# Mutating a minibinder against a Frigoribacterium excisionase family protein

A phenylalanine on a helix near the target's C-terminus marked the site, with a histidine about one turn away and arginine-bearing loops nearby. The target was an excisionase family DNA binding protein from an unclassified Frigoribacterium, and the binder was an 86-residue miniprotein.

Target sequence: MSAETLPARMTVKQVAAEFGKHPDTVRKACESGELFATQRIKGGRWSIRPDSVDHWLDGTPDPAREAHQRFAATV

Starting binder: SDREEKISEYFTELIDLVKQGDVEGIVTVARQLRQIVKNPEVRRLFERIEDAAEKGDIDTIKALLRRIYELAGGSDIDYAERIRSL

Predicted complex (target, then binder):
């Protein structure tokens, strides 16, 4: 399944299935900040953009994380 | 940082609460955001969101969220997508 057909937001389970990773690996990456993801509540489900997964796997800076940091710095 | 994380969590939650029309949740989260933002113009906009939520005026809240997003630079693709769906 290509990135064009993926949901705009993915769960840990969806990322694990689509990108061939163990769910624990994906969850730990979200928790550590290696994979940019958002939670509505602490300890709740992770909401992950497919583009962020690509940056995580490539080891490249994630523009979405950088934009969130800029927003926080401005407000 | 802790402030950065709280802003991300609270602003994401606020957008979702507005989609739901949860006026009590909106007041609570907007108040928490107002306490941690440093920009006085943004702080005033969150105050106005609180006031609009007490009146149930969701349309005003949506407009105020868009103003905050634009004031902050208008370049955050994640927030833009979330706000567009309001």
């Amino acid at each position: 399944m290509s990135a064009e057909t993926l949901p705009a937001r993915m769960t840990v389970k969806q990322v694990a299935a689509e990108f061939g990773k163990h769910p624990d690996t994906v969850r730990k990456a979200c928790e550590s900040g290696e994979l940019f993801a958002t939670q509505r509540i602490k300890g709740g489900r992770w909401s992950i953009r497919p583009d962020s997964v690509d940056h995580w796997l490539d080891g490249t800076p994630d523009p979405a994380r950088e934009a969130h940091q800029r927003f926080a710095a401005t407000v | 940082s802790d402030r950065e994380e709280k802003i991300s969590e609270y602003f994401t939650e606020l957008i979702d609460l507005v989609k739901q029309g949860d006026v009590e949740g909106i007041v609570t989260v907007a108040r928490q955001l107002r306490q941690i933002v440093k920009n006085p113009e943004v702080r005033r906009l969150f105050e106005r969101i609180e006031d609009a939520a007490e009146k149930g005026d969701i349309d005003t809240i949506k407009a105020l969220l868009r103003r905050i997003y634009e004031l902050a630079g208008g370049s955050d693709i994640d927030y833009a997508e979330r706000i567009r769906s309001l």

All structures and outcomes were computed, with each verdict resting on a predicted interface and none on an experiment. In each round, a script mutated the incumbent, meaning the best binder so far, and the variant was compared with it.

## 1. p.Lys38Ala

Predicted binding was essentially unchanged by p.Lys38Ala. This binder loop residue made a backbone-to-backbone hydrogen bond with target Val75, which alanine preserved. The lysine side chain therefore seemed dispensable, and the starting design remained the incumbent.

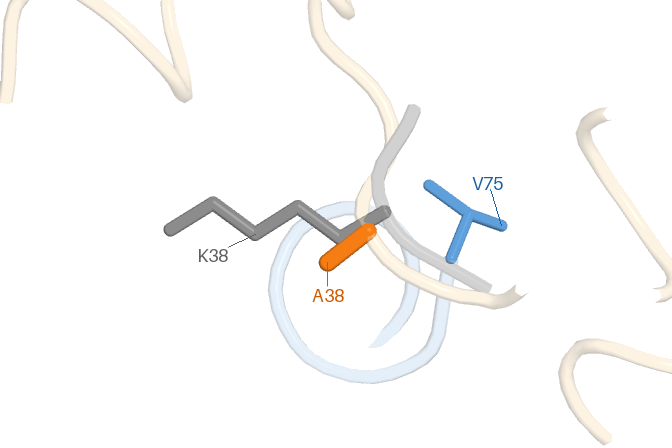
The p.Lys38Ala site beside target Val75, with the old side chain gray, the new one orange and target residues blue. Throughout, dashed lines are the polar contacts of just the one model drawn; the text follows the consensus of the predictions, so the two can differ.

## 2. p.Asp16Trp

The p.Asp16Trp variant outperformed the incumbent in silico and replaced it. On binder helix 1, aspartate had only grazed target Arg40, whereas tryptophan lay against it, and binder Glu13 gained a salt bridge to the same arginine. A broad aromatic ring suits arginine's flat, charged end, which may explain the gain.

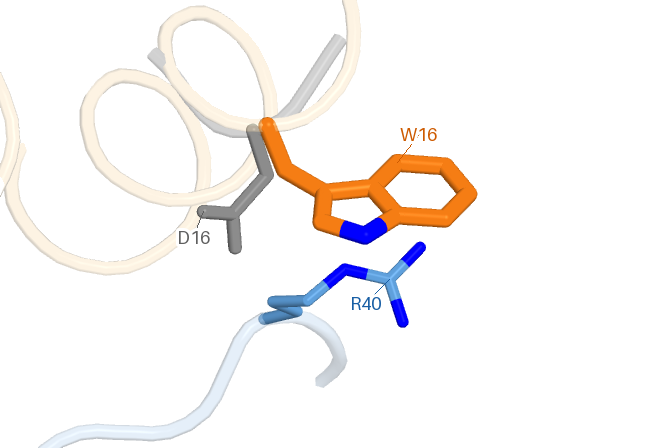
The p.Asp16Trp site with target Arg40.

## 3. p.Ser75Glu

With p.Ser75Glu, predicted binding improved, and the mutation was kept. The binder's loop serine had hardly reached target Ala67 and Arg70. Glutamate, longer and negatively charged, formed a salt bridge with that arginine, the likeliest source of the benefit. Binder helix 1 also gained contact with target Ile41.

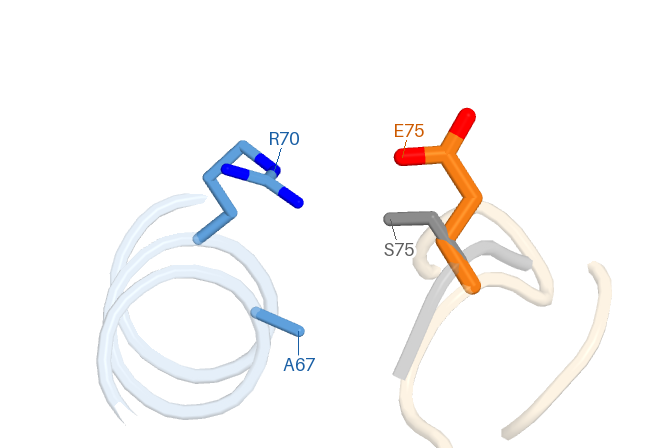
The p.Ser75Glu site with target Ala67 and Arg70.

## 4. p.Glu9Leu, p.Asp78Asn, p.Arg82Lys

Together, p.Glu9Leu, p.Asp78Asn and p.Arg82Lys performed about as well as the incumbent in silico and were not adopted. Binder Leu9 extended the glutamate's contact with target Ile41 to Gln39 and Lys42. On binder helix 5, Asn78 traded a salt bridge with target Arg9 for hydrogen bonds to target Arg9 and Thr38, while Lys82 lost the arginine's bonds to target Thr38 and Ser47. Gains and losses may have cancelled.

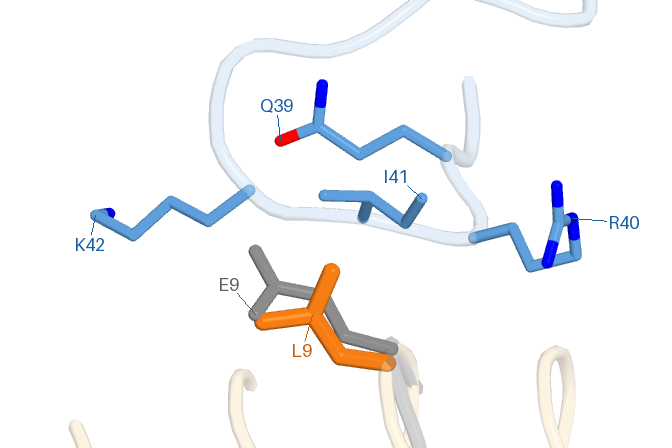
The p.Glu9Leu site with target Gln39, Arg40, Ile41 and Lys42.

## 5. p.Asp76Lys, p.Tyr79Asn

Predicted binding fell sharply with p.Asp76Lys and p.Tyr79Asn, and the pair was discarded. Binder Asp76 and Tyr79 had both hydrogen-bonded to target His68, and the tyrosine ring had also rested against target Phe71. The variant could not be placed reliably, so its contacts were unknown. Charge reversal, loss of the ring or both could have been responsible.

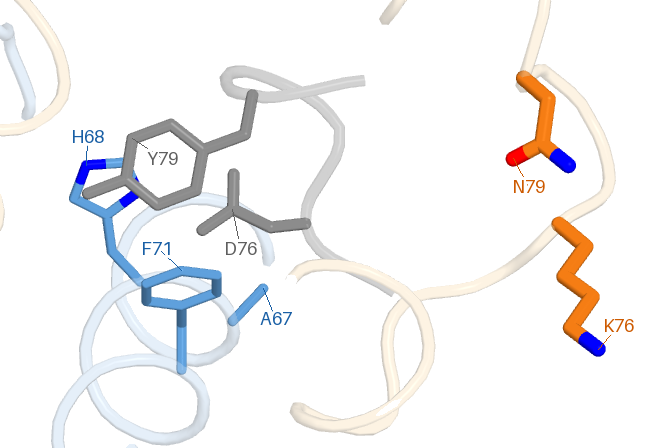
The p.Asp76Lys and p.Tyr79Asn variant overlaid on the incumbent's pose, with target Ala67, His68 and Phe71.

## 6. p.Phe11Trp

The p.Phe11Trp variant underperformed in silico and was dropped. On binder helix 1, tryptophan met target Phe71 as phenylalanine had, but binder Ser8 lost its hydrogen bond to target His68, and the helix lost contacts with target Ile41. The larger ring may have nudged the helix out of position.

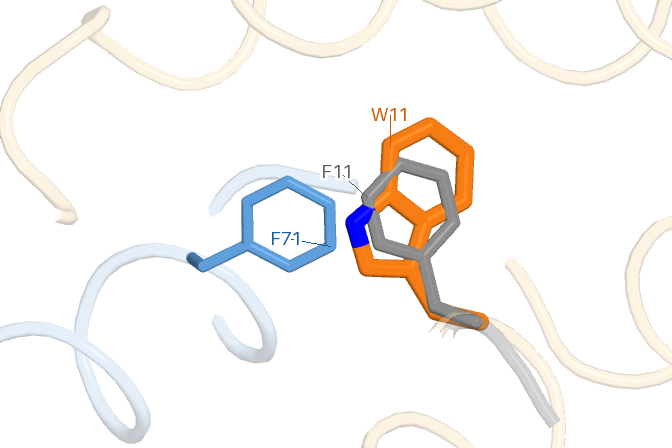
The p.Phe11Trp site with target Phe71.

## 7. p.Glu9Lys, p.Arg82Ala

Combining p.Glu9Lys with p.Arg82Ala reduced predicted binding, so the incumbent stayed. Binder residue 9 exchanged contact with target Ile41 for a hydrogen bond to target Gln39. Alanine at binder position 82 gave up the arginine's contact with target Arg9 and its bonds to target Thr38 and Ser47. That loss plausibly outweighed relief from having two positive charges close together, although neither mutation was tested alone.

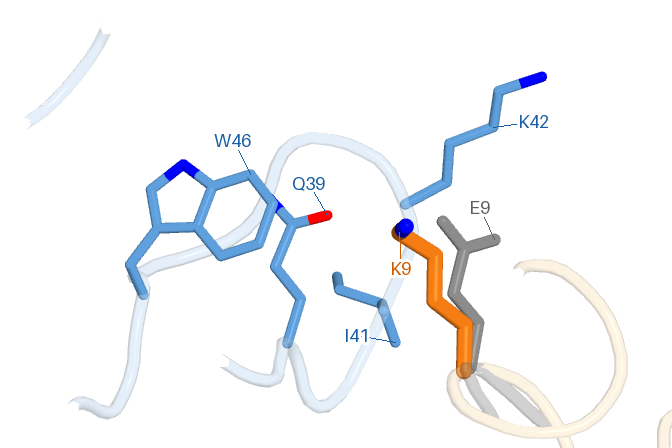
The p.Glu9Lys site with target Gln39, Ile41, Lys42 and Trp46.

## 8. p.Val18Thr, p.Tyr69Phe, p.Tyr79Phe

The variant carrying p.Val18Thr, p.Tyr69Phe and p.Tyr79Phe outperformed the incumbent in silico, and all three were carried forward. Binder residue 18 stayed away from the target, and residue 69 still only brushed target Phe71. Binder Phe79 lost the tyrosine's hydrogen bond to target His68 but kept its ring against His68 and Phe71, suggesting that the hydroxyl was expendable. Binder Asp76 newly met target Phe71, and binder Ile77 met target Ala64. No single mutation could be credited.

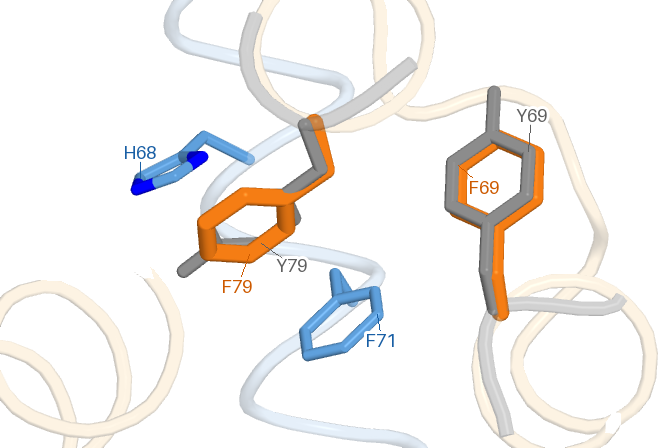
The p.Tyr79Phe and p.Tyr69Phe sites with target His68 and Phe71.

## 9. p.Glu9Asp, p.Phe11Thr, p.Thr12Asp

A large drop in predicted binding followed p.Glu9Asp, p.Phe11Thr and p.Thr12Asp, all on binder helix 1, and none was kept. Binder Asp9 hydrogen-bonded to the backbone of target Gln39 but lost target Lys42, while binder residue 12 shifted from target Arg40 to Thr38. Binder Thr11 scarcely reached target Phe71. The new polar contacts probably could not make up for the missing aromatic ring.

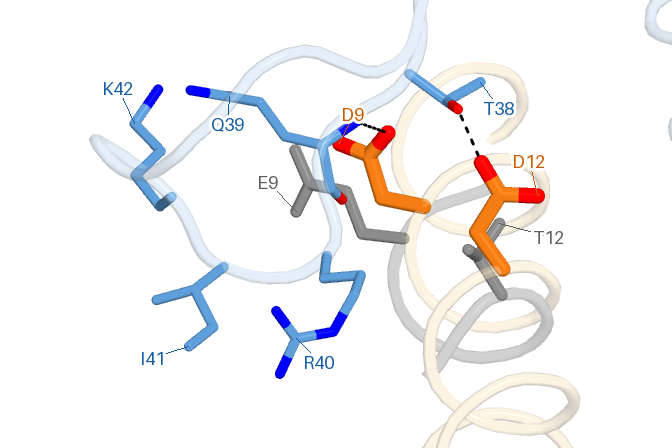
The p.Glu9Asp and p.Thr12Asp sites with target Thr38, Gln39, Arg40, Ile41 and Lys42.

## 10. p.Glu9Arg, p.Gln20Ala

Predicted binding improved with p.Glu9Arg and p.Gln20Ala, giving a new incumbent. Binder Glu9 had touched target Gln39 and Lys42, whereas arginine lay along the whole loop stretch from Gln39 to Lys42. Binder residue 20 made no lasting contact in either form. Broader coverage was a plausible explanation, despite the loop's positive charge, but the two mutations were not separated.

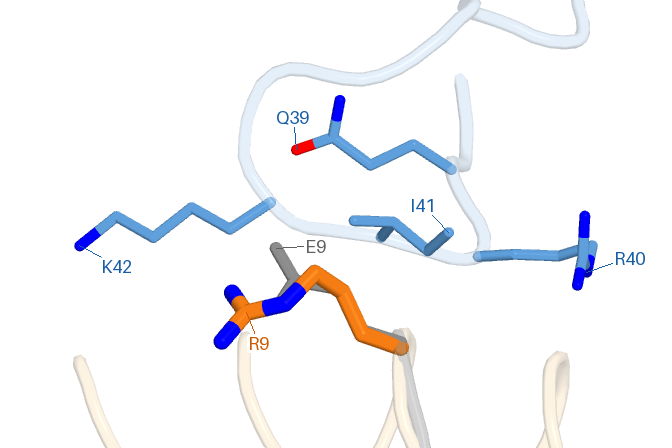
The p.Glu9Arg site with target Gln39, Arg40, Ile41 and Lys42.

## 11. p.Phe11Gln, p.Ala72Gln

The pair p.Phe11Gln and p.Ala72Gln underperformed by a wide margin in silico and was rejected. Both binder glutamines, on helices 1 and 4, still touched target Phe71, but binder Ile7 and Asp76 lost contact with it. Polar amides probably made a poorer setting for that ring than phenylalanine and compact alanine had.

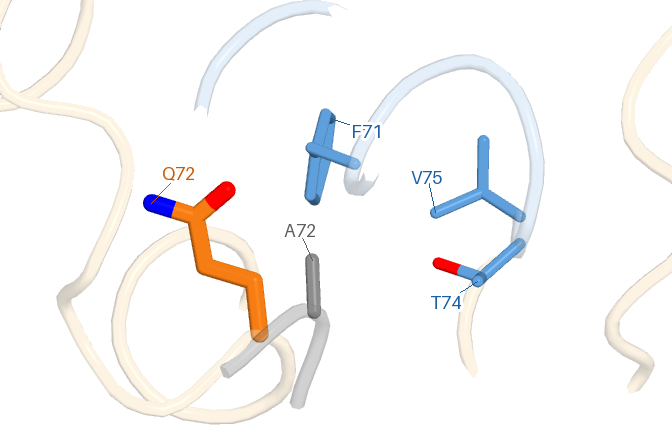
The p.Ala72Gln site with target Phe71, Thr74 and Val75.

## 12. p.Asp76Gly

On its own, p.Asp76Gly greatly reduced predicted binding and was set aside. The binder's loop aspartate had hydrogen-bonded to target His68 and leaned against Phe71, while glycine merely skimmed target Ala64 and Ala67. Binder Ser8 also lost target His68, and binder Glu75 lost its salt bridge. The aspartate apparently helped organize this region, and glycine's flexibility may have added to the cost.

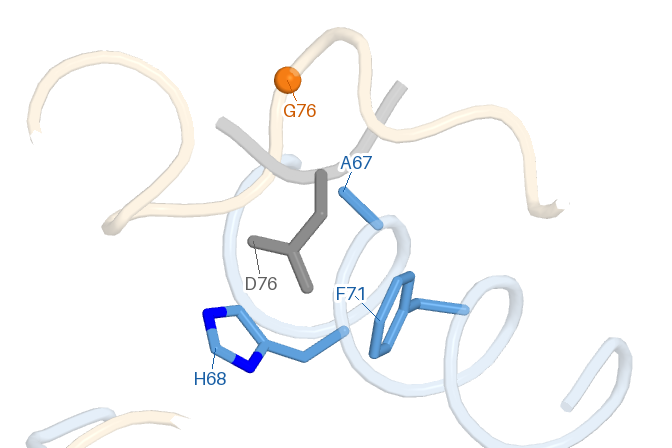
The p.Asp76Gly site with target Ala67, His68 and Phe71.

## 13. p.Glu13Tyr, p.Asp78Tyr

With p.Glu13Tyr and p.Asp78Tyr, the design underperformed in silico, and the incumbent stood. Binder Tyr13 touched target Arg40 but could not keep the glutamate's salt bridge. Binder residue 78 left target Arg9 and Phe36 for Thr38 and His68, and binder Glu81 also lost its bridge to target Arg9. Removing acids from beside both target arginines was the likely cost.

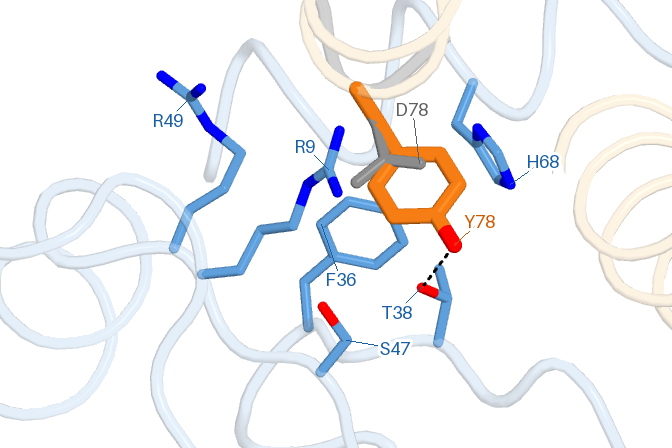
The p.Asp78Tyr site with target Arg9, Phe36, Thr38, Ser47, Arg49 and His68.

## 14. p.Ile68Ser

The mutation p.Ile68Ser made no appreciable difference to predicted binding and was not retained. On binder helix 4, isoleucine had been at the very edge of target Phe71, and serine made no lasting contact. So marginal a contact apparently contributed little.

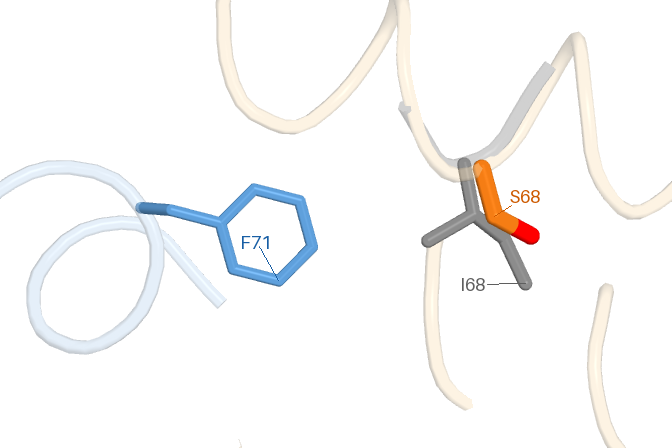
The p.Ile68Ser site with target Phe71.

## 15. p.Ser8Thr

Predicted binding was much reduced by p.Ser8Thr, which was discarded. On binder helix 1, threonine stayed against target His68 but lost serine's hydrogen bond to it. Binder Asp76 lost its bond to that side chain as well, and the salt bridges from binder Glu13 and Glu75 disappeared. Although binder Asp78 gained a bond to the histidine, the added methyl group seemed to disturb a tight polar arrangement.

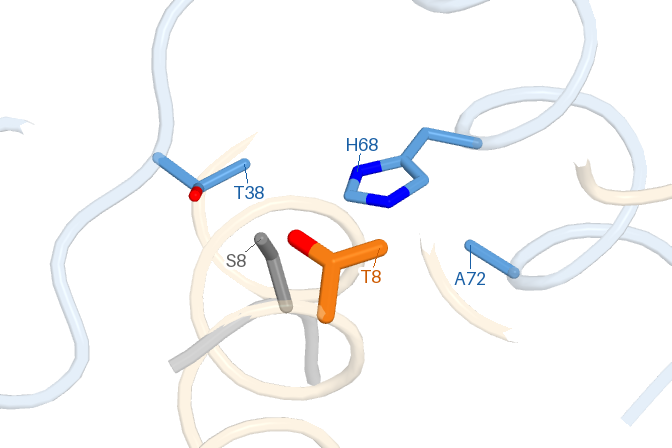
The p.Ser8Thr site with target Thr38, His68 and Ala72.

## 16. p.Lys38Met, p.Arg82Tyr

The combination of p.Lys38Met and p.Arg82Tyr strongly underperformed in silico and went no further. Binder Met38 kept the backbone bond to target Val75. Binder Tyr82 hydrogen-bonded to target Arg9 but lost the arginine's bonds to target Thr38 and Ser47, and binder Glu81 lost its bridge to target Arg49. Because position 38 had tolerated alanine, the tyrosine was the likelier cause.

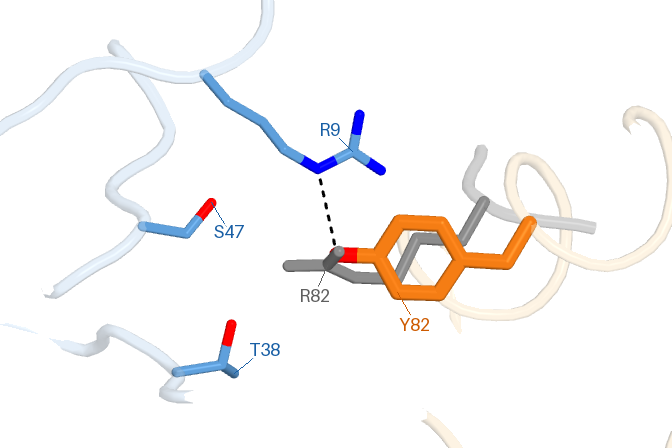
The p.Arg82Tyr site with target Arg9, Thr38 and Ser47.

## 17. p.Leu71Met, p.Ile77Val, p.Arg82Tyr

Predicted binding dropped steeply with p.Leu71Met, p.Ile77Val and p.Arg82Tyr, leaving the incumbent in place. Binder residue 71 remained on the fringe of target Thr74, and binder residue 77 kept target Ala64 but exchanged Pro63 for Arg49. Binder Tyr82 made only glancing contacts, and the bridge from binder Glu81 to target Arg49 vanished again. The rigid ring may have fitted this polar patch poorly, though it was never tested alone.

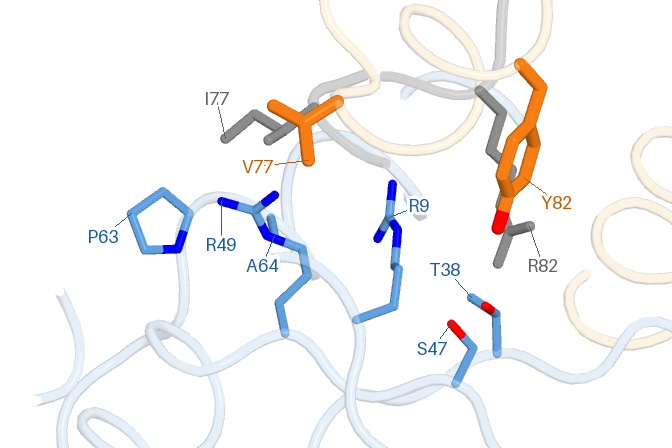
The p.Arg82Tyr and p.Ile77Val sites with target Arg9, Thr38, Ser47, Arg49, Pro63 and Ala64.

## 18. p.Arg9Glu, p.Phe11Trp, p.Trp16Thr

The variant with p.Arg9Glu, p.Phe11Trp and p.Trp16Thr fell far below the incumbent in silico and was rejected. Binder residue 9 retained only target Lys42, and binder Thr16 hardly reached target Arg40. Binder Trp11 still met target Phe71 but had already been unfavorable alone. Reduced coverage of the target loop probably compounded that penalty.

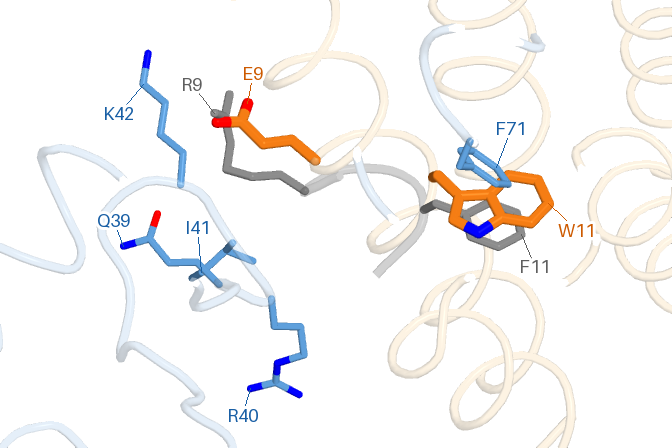
The p.Arg9Glu and p.Phe11Trp sites with target Gln39, Arg40, Ile41, Lys42 and Phe71.

## The final design

The best design overall came from round 10 and carried p.Glu9Arg, p.Asp16Trp, p.Val18Thr, p.Gln20Ala, p.Tyr69Phe, p.Ser75Glu and p.Tyr79Phe. It far outperformed the starting binder in silico, and its interface was predicted with confidence.

Final binder: SDREEKISRYFTELIWLTKAGDVEGIVTVARQLRQIVKNPEVRRLFERIEDAAEKGDIDTIKALLRRIFELAGGEDIDFAERIRSL

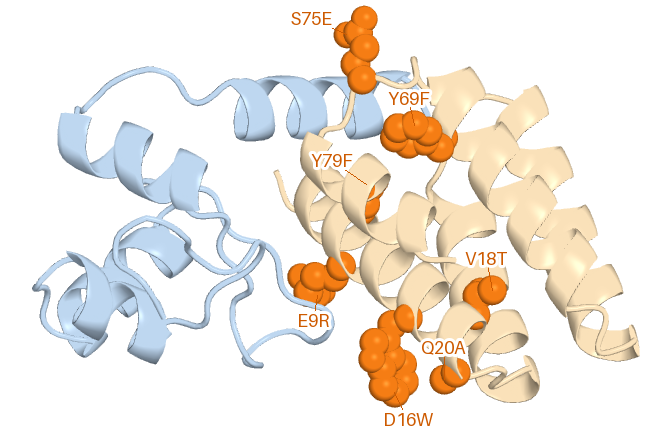
The final complex, with the target pale blue, the binder pale orange and side chains that differ from the start as orange spheres.

## What the target wanted from a binder

Around target Phe71, the predictions favored a nonpolar setting made of binder Ile7, Phe11, Ala72 and Phe79. Beside target His68, they favored small hydrogen-bonding side chains, binder Ser8 and Asp76, each of which was very costly to change alone.

For the target's arginines, the favored partners were mostly acidic: binder Glu75 for target Arg70, binder Glu13 for target Arg40, and binder Asp78 and Glu81 for target Arg9, with Glu81 also reaching target Arg49. Long or broad side chains added coverage, with binder Trp16 against target Arg40 and binder Arg9 along that loop. Binder Arg82 bonded to target Thr38 and Ser47, although a combination containing Lys82 and Asn78 was tolerated. Binder position 38 acted through its backbone, and position 68 accepted serine.

The predictions argued against tryptophan at binder position 11, threonine at 8 and glycine at 76. On the weaker evidence of combined mutations, they also disfavored polar residues at 11, alanine or tyrosine at 82, and replacing the acids at 13 and 78 with tyrosines.